User: The target is the bacterial ribonuclease VapC: MAAVIYLDTHVVVWLYAGDLELLPQGVRDLLEREELVISPMVELELQYLYESGRTTQPARVVVDALEEEIGLSRCGLPFGQVIAKALEQDWTRDPFDRVIVAQARARRLPLVTRDQTIRDHYREAIWIE

The starting antibody Fv, numbered sequentially along each chain: VH: QVQLVQSGAEVKKPGASVKVSCKASGYPFTLSAIHWVRQAPGQGLEWVGWIKILFISTFYAQKFRGRVTMTRDTSISTAYMELSRLRSDDTAVYYCARSKGKSKEGEADYWGRGTLVTVSS VL: QAVLTQPPSVSGAPGQRVTISCTGSSSFSDGGYYVHWYQQLPGTAPKLLIYGNSNRPSGVPDRFSGSKSGTSASLAITGLQAEDEADYYCQSYDDSSGRAVFGGGTQLTVL

A model of the two together, with the target as the first chain:
């Protein structure tokens, strides 16, 4: 029975690129087993990374490929609801992290992330070495 | 444009092993699965097994368990099938075909041209 | 063991409609499963024709259609053309093992 988990932007980047050294086996096992969801804010951050030259493909190409190949979906929670939750995330000034964590927290669901600051402030954040 | 380019024909003696390669391009190789399917002369399609590339998961048809190994090298986007202890009835064209890495439907949507493996004494 | 059974051959005249059946053994009757169809022209690799029982990939003419009822799936070809002369295979997964199963194939002759 698959649970639902959210993915942080770097997980999506590494998954698309196939960077196996950056995705430890525990994370890969989790990604194979569970239903995968992202905040739309992850898609926006992917576009910023592309436009700044840090990644090679536009966000739509990345997300569409992951949706097609491994069933990644976009969270459909209303934007106002997510922002209301994001107002509570005062431990970060990074608007991407703030909204991404808020999206998972609004549903009380796990967020897969290596980011230590997020793991320090969201108890449902997961990283398995 | 999705392509699967397979290694060339092989002639082997009984008891030997063969390793067939399948180089992928035009799609995110690591997010996919590769099926291996063979076809003996004048016969139908027979599934050998599959490998999910990123998750490093393999499933082999029961008939081939113990004789087949499927691997991949993500640095060159290539999947491999090695079949050992060859017999004359292993003579077949071996196809690689890709499918999505996670899909409840699991269709093989792109196929290589095949690799003829001939096993003769 | 999971088996998909197809007739060994079917034939039709140009312009006619033919159907090719694909019947699953009792191991397929316990749950939902998907049937895919592949066309293999002489001397070529198989090509996906229909997936998920009835979905047509881009580039496949709409005269090819698929359906499924219970353990029986069907590929229909209308407006039969000479270039449809090929072998056709159905394929699914055995739910108990997760392994793929192909039907024995059907040789279509266009008279």
């Amino acid at each position: 029975m698959a649970a639902v988990i959210y993915l942080d932007t770097h997980v999506v980047v590494w998954l698309y690129a196939g960077d196996l050294e950056l995705l430890p086996q525990g994370v890969r096992d989790l990604l194979e087993r569970e239903e995968l969801v992202i905040s739309p804010m992850v898609e926006l951050e992917l576009q910023y990374l592309y436009e700044s030259g840090r990644t090679t493909q536009p966000a739509r190409v990345v997300v569409d490929a992951l949706e097609e190949e491994i069933g990644l979906s976009r969270c459909g929670l209303p934007f106002g609801q997510v922002i209301a939750k994001a107002l509570e995330q005062d431990w970060t000034r990074d608007p991407f992290d703030r909204v991404i964590v808020a999206q998972a927290r609004a549903r009380r669901l796990p967020l897969v992330t290596r980011d230590q600051t997020i793991r320090d402030h969201y108890r449902e954040a997961i990283w398995i070495e | 444009q999705v392509q699967l380019v397979q290694s060339g024909a092989e002639v082997k003696k009984p008891g030997a092993s063969v390793k067939v390669s399948c180089k992928a391009s035009g799609y995110p190789f690591t997010l996919s699965a590769i099926h291996w399917v063979r076809q003996a002369p004048g016969q139908g399609l027979e599934w050998v097994g599959w490998i999910k590339i990123l998750f490093i998961s393999t499933f082999y048809a029961q008939k081939f368990r113990g004789r087949v190994t499927m691997t991949r090298d993500t640095s060159i986007s290539t999947a491999y099938m090695e079949l050992s202890r060859l017999r004359s009835d292993d003579t077949a064209v071996y196809y690689c075909a890709r499918s999505k890495g996670k899909s409840k439907e699991g269709e093989a949507d792109y196929w290589g041209r095949g690799t003829l493996v001939t096993v003769s004494s | 063991q999971a088996v998909l059974t197809q007739p060994p051959s079917v034939s039709g005249a140009p312009g006619q409609r033919v159907t090719i059946s694909c019947t699953g053994s009792s191991s397929f009757s316990d749950g939902g499963y998907y049937v895919h169809w592949y066309q293999q022209l002489p001397g070529t690799a198989p090509k996906l024709l229909i997936y998920g029982n009835s979905n047509r990939p881009s580039g496949v003419p709409d005269r090819f259609s698929g359906s499924k009822s219970g353990t029986s799936a069907s590929l229909a070809i209308t407006g039969l053309q000479a270039e449809d002369e090929a072998d056709y295979y159905c394929q699914s997964y055995d739910d108990s093992s997760g392994r793929a199963v192909f039907g024995g194939g059907t040789q279509l002759t266009v008279l």

Model: Structures and binding changes alike come from computer predictions, not from the lab.

User: Suppose the first round changes heavy-chain Phe55 to Lys, Ile56 to Glu, Arg98 to Tyr and Lys100 to Arg. Would this antibody become a poorer binder?

Model: Yes, a far poorer one is predicted. In the starting design, heavy-chain Phe55 rests against target Leu31 and Glu32, while heavy-chain Arg98 and Lys100 form salt bridges with target Glu69 and Glu68, respectively. The variant has no reliable placement, so its contacts are unknown. Losing the Phe55 ring and the Arg98 charge may both matter. The starting design remains the current lead.

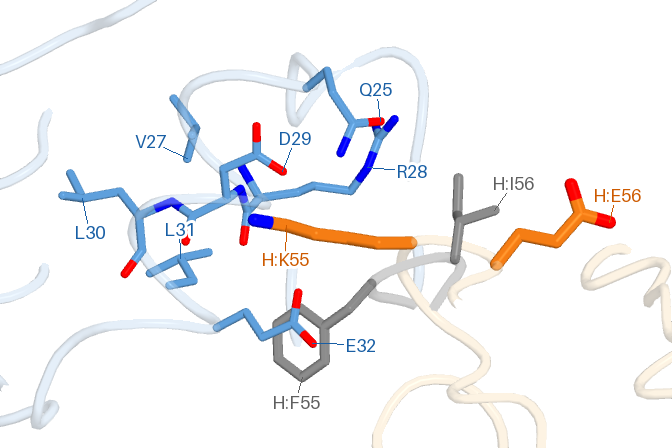
Heavy-chain Phe55 to Lys and Ile56 to Glu, overlaid on the earlier pose near target Arg28, Leu31 and Glu32, with old side chains gray, new ones orange and target residues blue. In every panel, a dashed line is a polar contact in that particular model; some don't hold up in repeat predictions, and the text doesn't count them.

User: Tell me if changing heavy-chain Ala33 to Thr, Ile56 to Gly and Glu105 to Ser, plus light-chain Pro57 to Arg, compromises binding.

Model: Yes, predicted binding is compromised. Of these residues, only heavy-chain Ile56 reaches the target, grazing its Gln25 and Arg28. The variant's pose is uncertain, and the old contacts don't explain the loss.

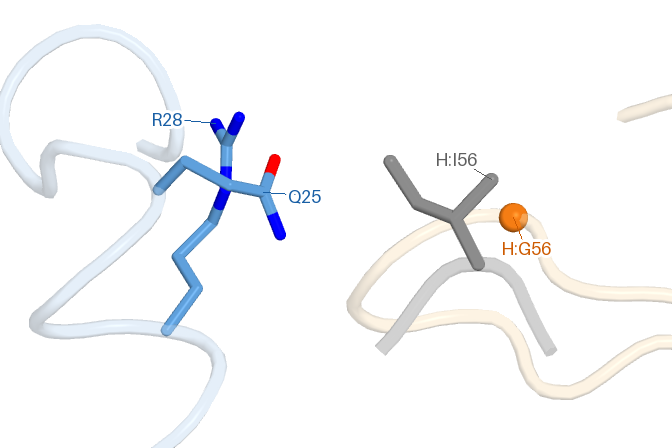
Heavy-chain Ile56 to Gly beside target Gln25 and Arg28.

User: Hypothetically, would changing heavy-chain Pro28 to Met, Ile56 to Thr and Lys100 to Asn make binding worse or better?

Model: Far worse, by prediction, with no dependable pose. In the current lead, heavy-chain Pro28 lies against target Tyr16, and heavy-chain Lys100 pairs with target Glu68. Neutral asparagine cannot keep that salt bridge, though this round isolates no single change.

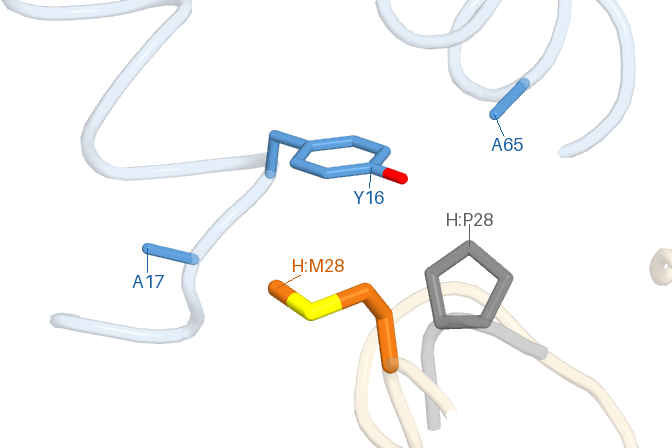
Heavy-chain Pro28 to Met near target Tyr16, Ala17 and Ala65.

User: Does heavy-chain Ser57 to Arg strengthen binding?

Model: Yes, it strengthens predicted binding, and this becomes the current lead. The serine, in CDR-H2, hydrogen-bonds to target Glu32, whereas arginine forms salt bridges with target Asp29 and Glu32. A long, positive side chain appears to suit this acidic patch, even though heavy-chain Leu31 loses contact with target Leu15.

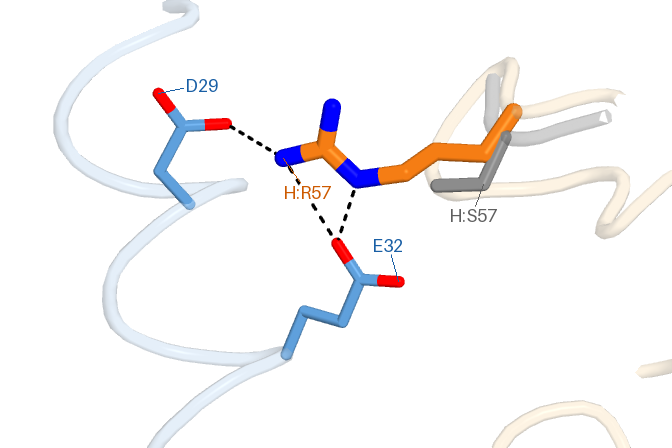
Heavy-chain Ser57 to Arg with target Asp29 and Glu32.

User: Does changing heavy-chain Leu31 to Gly, Ile56 to Phe, Arg98 to Tyr and Lys100 to Val weaken the interaction?

Model: Yes, it greatly weakens the modelled interaction, leaving the pose unresolved. Glycine removes the side chain lying against target Leu66 and Glu69, and the charges paired with target Glu68 and Glu69 disappear too. Any of these losses could contribute.

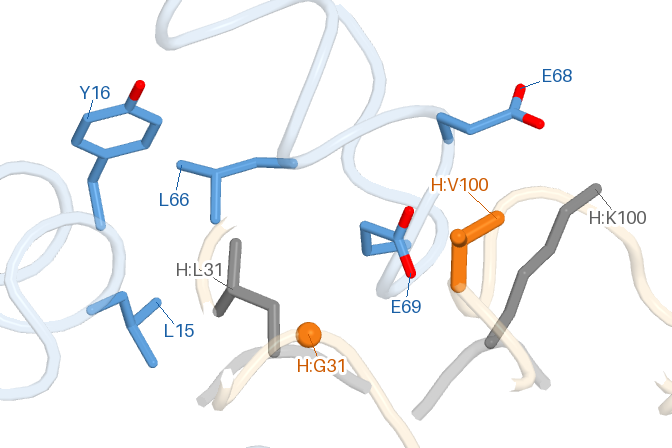
Heavy-chain Leu31 to Gly and Lys100 to Val, overlaid on the earlier pose near target Leu66, Glu68 and Glu69.

User: Will heavy-chain Leu54 to Tyr let the antibody engage the target more strongly?

Model: No, far less strongly in the prediction. This CDR-H2 leucine nestles against target Leu15 and Leu20. No trustworthy pose emerges with tyrosine, perhaps because the larger ring fits poorly within the loop as it stands.

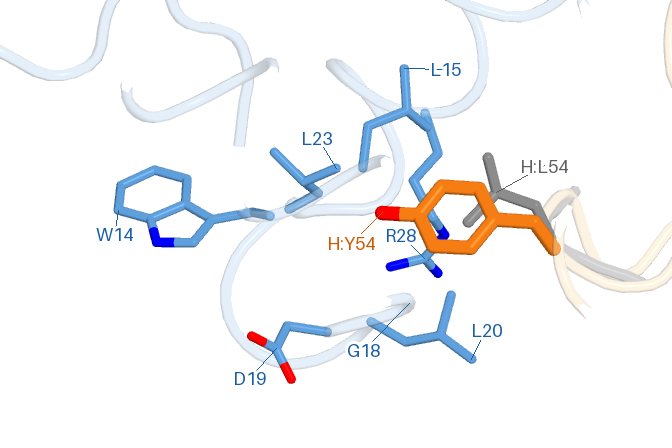
Heavy-chain Leu54 to Tyr near target Leu15, Leu20 and Arg28.

User: Suppose heavy-chain Leu54 to Tyr comes with Phe55 to Ser, Ile56 to Gly and Glu105 to Thr. Would this be a poorer binder?

Model: No, a far better one is predicted, and it becomes the current lead. Heavy-chain Tyr54 keeps target Leu15, leaves Leu20 and reaches Ile70. It also covers target Leu31 and Glu32, previously met by heavy-chain Phe55. The new Ser55 hydrogen-bonds to target Glu32 and makes a backbone hydrogen bond with target Gln25. Heavy-chain Gly56 and Thr105 make no lasting contact, while heavy-chain Leu31 gains target Leu15, Tyr16 and Ala65.

Since tyrosine alone fares badly, its smaller neighbors plausibly give it room, but the gain belongs to the whole combination.

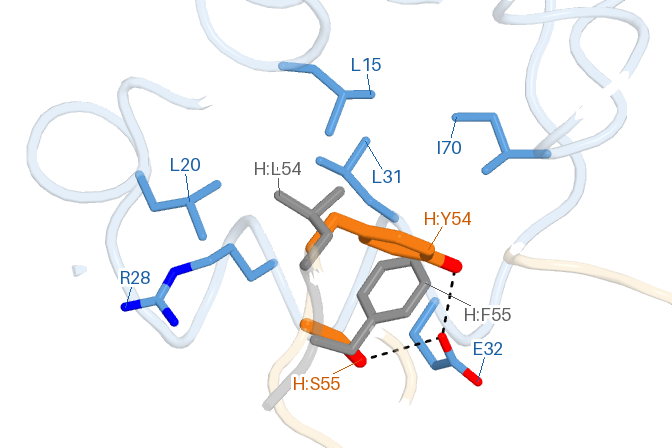
Heavy-chain Leu54 to Tyr and Phe55 to Ser among target Leu15, Leu31, Glu32 and Ile70.

User: Tell me if changing heavy-chain Tyr54 to Leu and Ser55 to Phe, plus light-chain Asp30 to Gly, compromises binding.

Model: Yes, computed binding is severely compromised, and the placement becomes unreliable. The tyrosine ring and serine hydroxyl both go, which may explain it. Light-chain Asp30 has no stable target contact, but an indirect effect is possible.

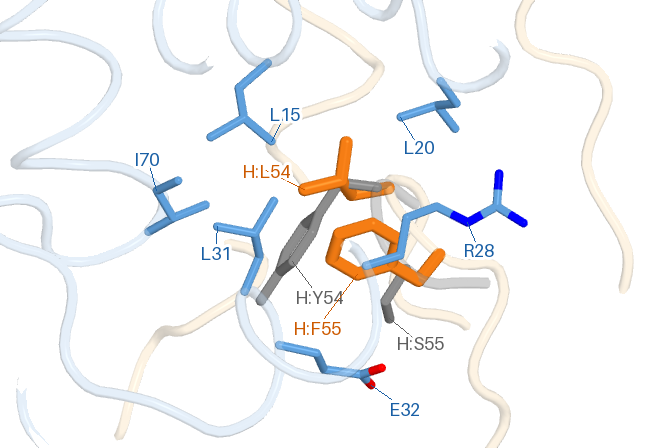
Heavy-chain Tyr54 to Leu and Ser55 to Phe near target Leu15, Leu31, Glu32 and Ile70.

User: Hypothetically, would heavy-chain Leu31 to Asp make binding worse or better?

Model: Far worse, the prediction says, with no settled pose. This CDR-H1 leucine sits among target Leu15, Tyr16, Ala65, Leu66, Glu69 and Ile70. Aspartate would put a negative charge on a largely hydrophobic patch beside a glutamate, which is probably costly.

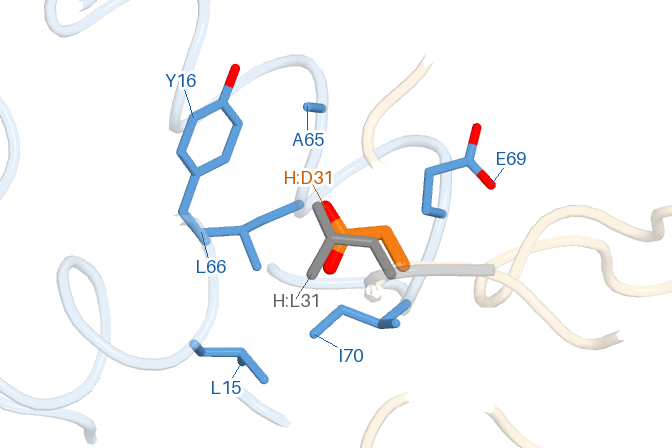
Heavy-chain Leu31 to Asp, overlaid on the earlier pose among target Leu15, Leu66, Glu69 and Ile70.

User: Does heavy-chain Pro28 to Ala strengthen binding?

Model: No, predicted binding gets weaker. The proline presses against target Tyr16, which alanine only brushes. Its ring may supply both contact surface and rigidity in CDR-H1.

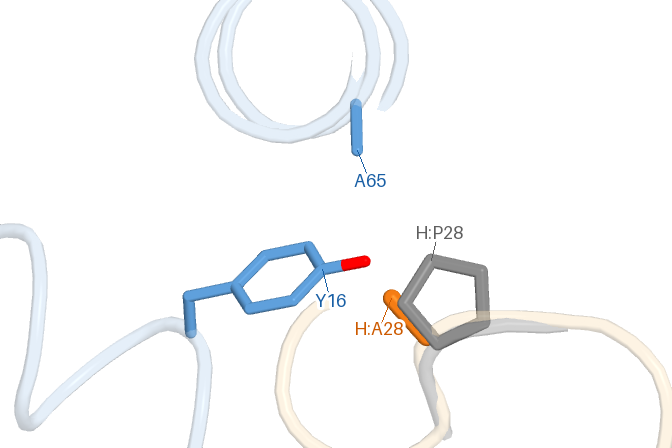
Heavy-chain Pro28 to Ala beside target Tyr16 and Ala65.

User: Does heavy-chain Thr30 to Leu weaken the interaction?

Model: Yes, it sharply weakens the modelled interaction. The threonine lies against Gly18 in a target loop. Leucine may be too bulky for so close an approach, though the variant's pose is too uncertain to show this.

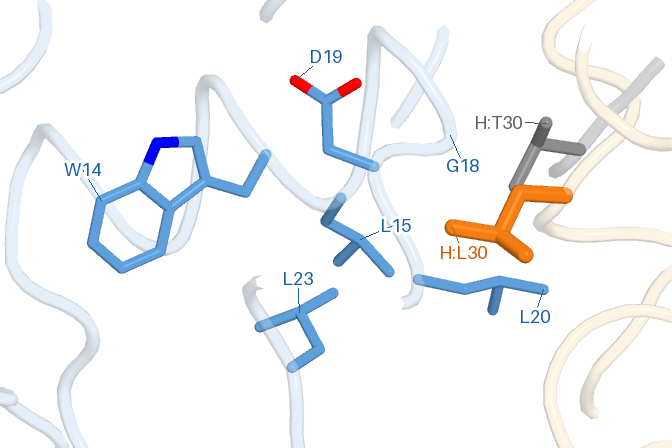
Heavy-chain Thr30 to Leu near target Gly18, Asp19 and Leu20.

User: Will changing heavy-chain Tyr54 to Leu, Ser55 to Phe and Ala108 to Ile, plus light-chain Asp30 to Gly, let the antibody engage more strongly?

Model: No, it is expected to engage far less strongly, without a clear pose. Heavy-chain Ala108 has no regular target contact, and isoleucine there fails to rescue the other changes, already unfavorable together. Losing the heavy-chain Tyr54 and Ser55 contacts around target Glu32 is again a likely cause.

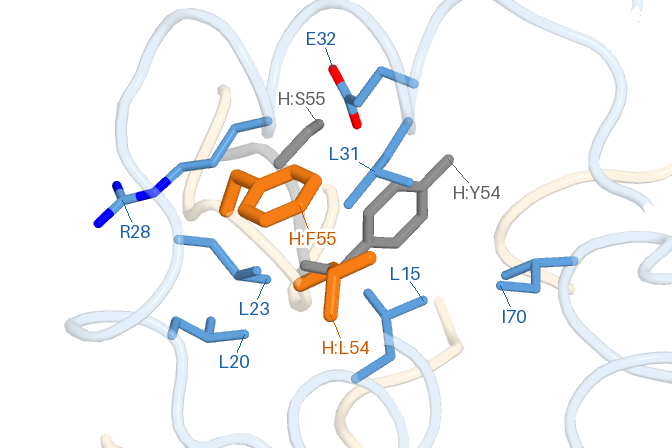
Heavy-chain Tyr54 to Leu and Ser55 to Phe with target Leu15, Leu20, Leu31 and Glu32.

User: Suppose a round changes heavy-chain Ala108 to Leu, with light-chain Tyr33 to Phe and Ala100 to Val. Would this be a poorer binder?

Model: No, a better one is predicted, and it becomes the current lead. None of these positions consistently touches the target, before or after. Elsewhere, heavy-chain Lys52 gains packing against target Glu32, and heavy-chain Leu31 loses target Tyr16. The loops may shift subtly, but the contacts don't clearly explain the gain.

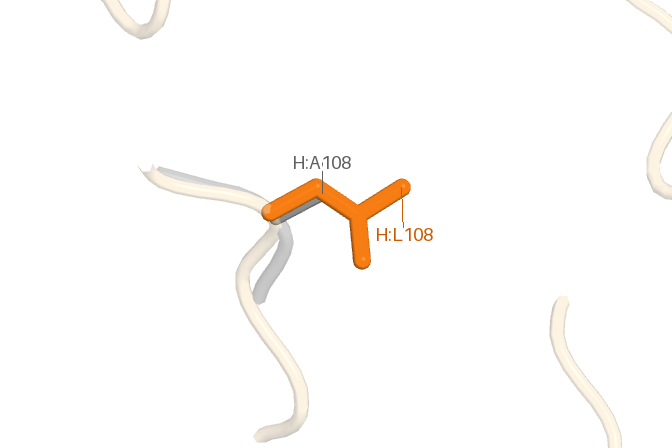
Heavy-chain Ala108 to Leu, with no target residue near enough to draw.

User: Tell me if changing heavy-chain Leu31 to Gly, Ser55 to Lys and Arg57 to Thr compromises binding.

Model: Yes, predicted binding is badly compromised, and no convincing pose remains. Glycine gives up the packing against target Leu15, Leu66 and Ile70. The serine's hydrogen bond and arginine's salt bridge to target Glu32 go too, so no single change can be blamed.

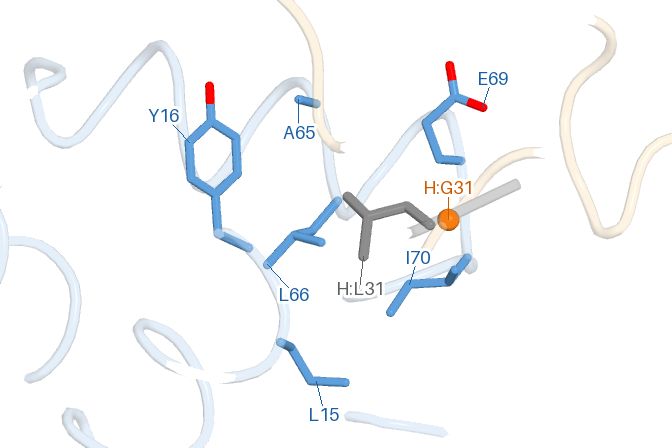
Heavy-chain Leu31 to Gly among target Leu15, Ala65, Leu66, Glu69 and Ile70.

User: Which design comes out best overall?

Model: The current lead: VH: QVQLVQSGAEVKKPGASVKVSCKASGYPFTLSAIHWVRQAPGQGLEWVGWIKIYSGRTFYAQKFRGRVTMTRDTSISTAYMELSRLRSDDTAVYYCARSKGKSKTGELDYWGRGTLVTVSS VL: QAVLTQPPSVSGAPGQRVTISCTGSSSFSDGGFYVHWYQQLPGTAPKLLIYGNSNRPSGVPDRFSGSKSGTSASLAITGLQAEDEADYYCQSYDDSSGRVVFGGGTQLTVL

It carries heavy-chain Tyr54, Ser55, Gly56, Arg57, Thr105 and Leu108, plus light-chain Phe33 and Val100. Its interface is confidently modelled, and its predicted binding is far better than at the start.

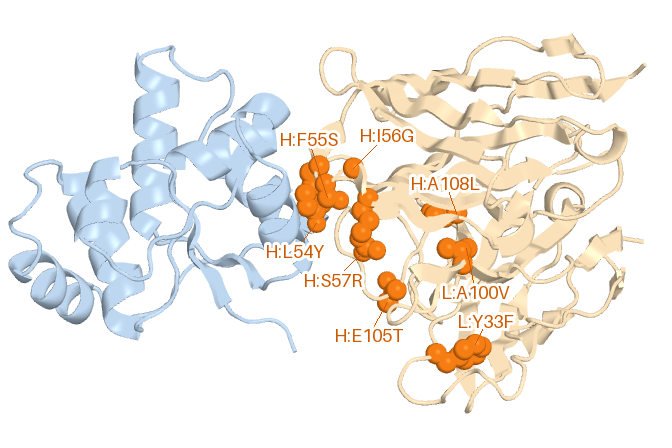
The whole final complex, with the target pale blue, the antibody pale orange and side chains that differ from the start as orange spheres.

User: What does this target want from a binder?

Model: The predictions favor a heavy-chain interface that combines hydrophobic packing with positive charges facing the target's glutamates. Heavy-chain Leu31 and Tyr54 cover the patch around target Leu15 and Ile70, with the tyrosine favored in the company of small Ser55 and Gly56. Compact heavy-chain Thr30 suits target Gly18, and proline is preferred to alanine at heavy-chain position 28.

Heavy-chain Lys52 and Arg57 pair with target Glu32, which also accepts a hydrogen bond from heavy-chain Ser55. Heavy-chain Arg98 and Lys100 pair with target Glu69 and Glu68. Heavy-chain Thr74, Gly101 and Lys102 hydrogen-bond to the target's backbone, although no round tests them or Lys52.

On the heavy chain, the predictions disfavor an acid at 31, a bulky leucine at 30, Tyr54 introduced alone, and combinations that strip positive charge from 98 or 100.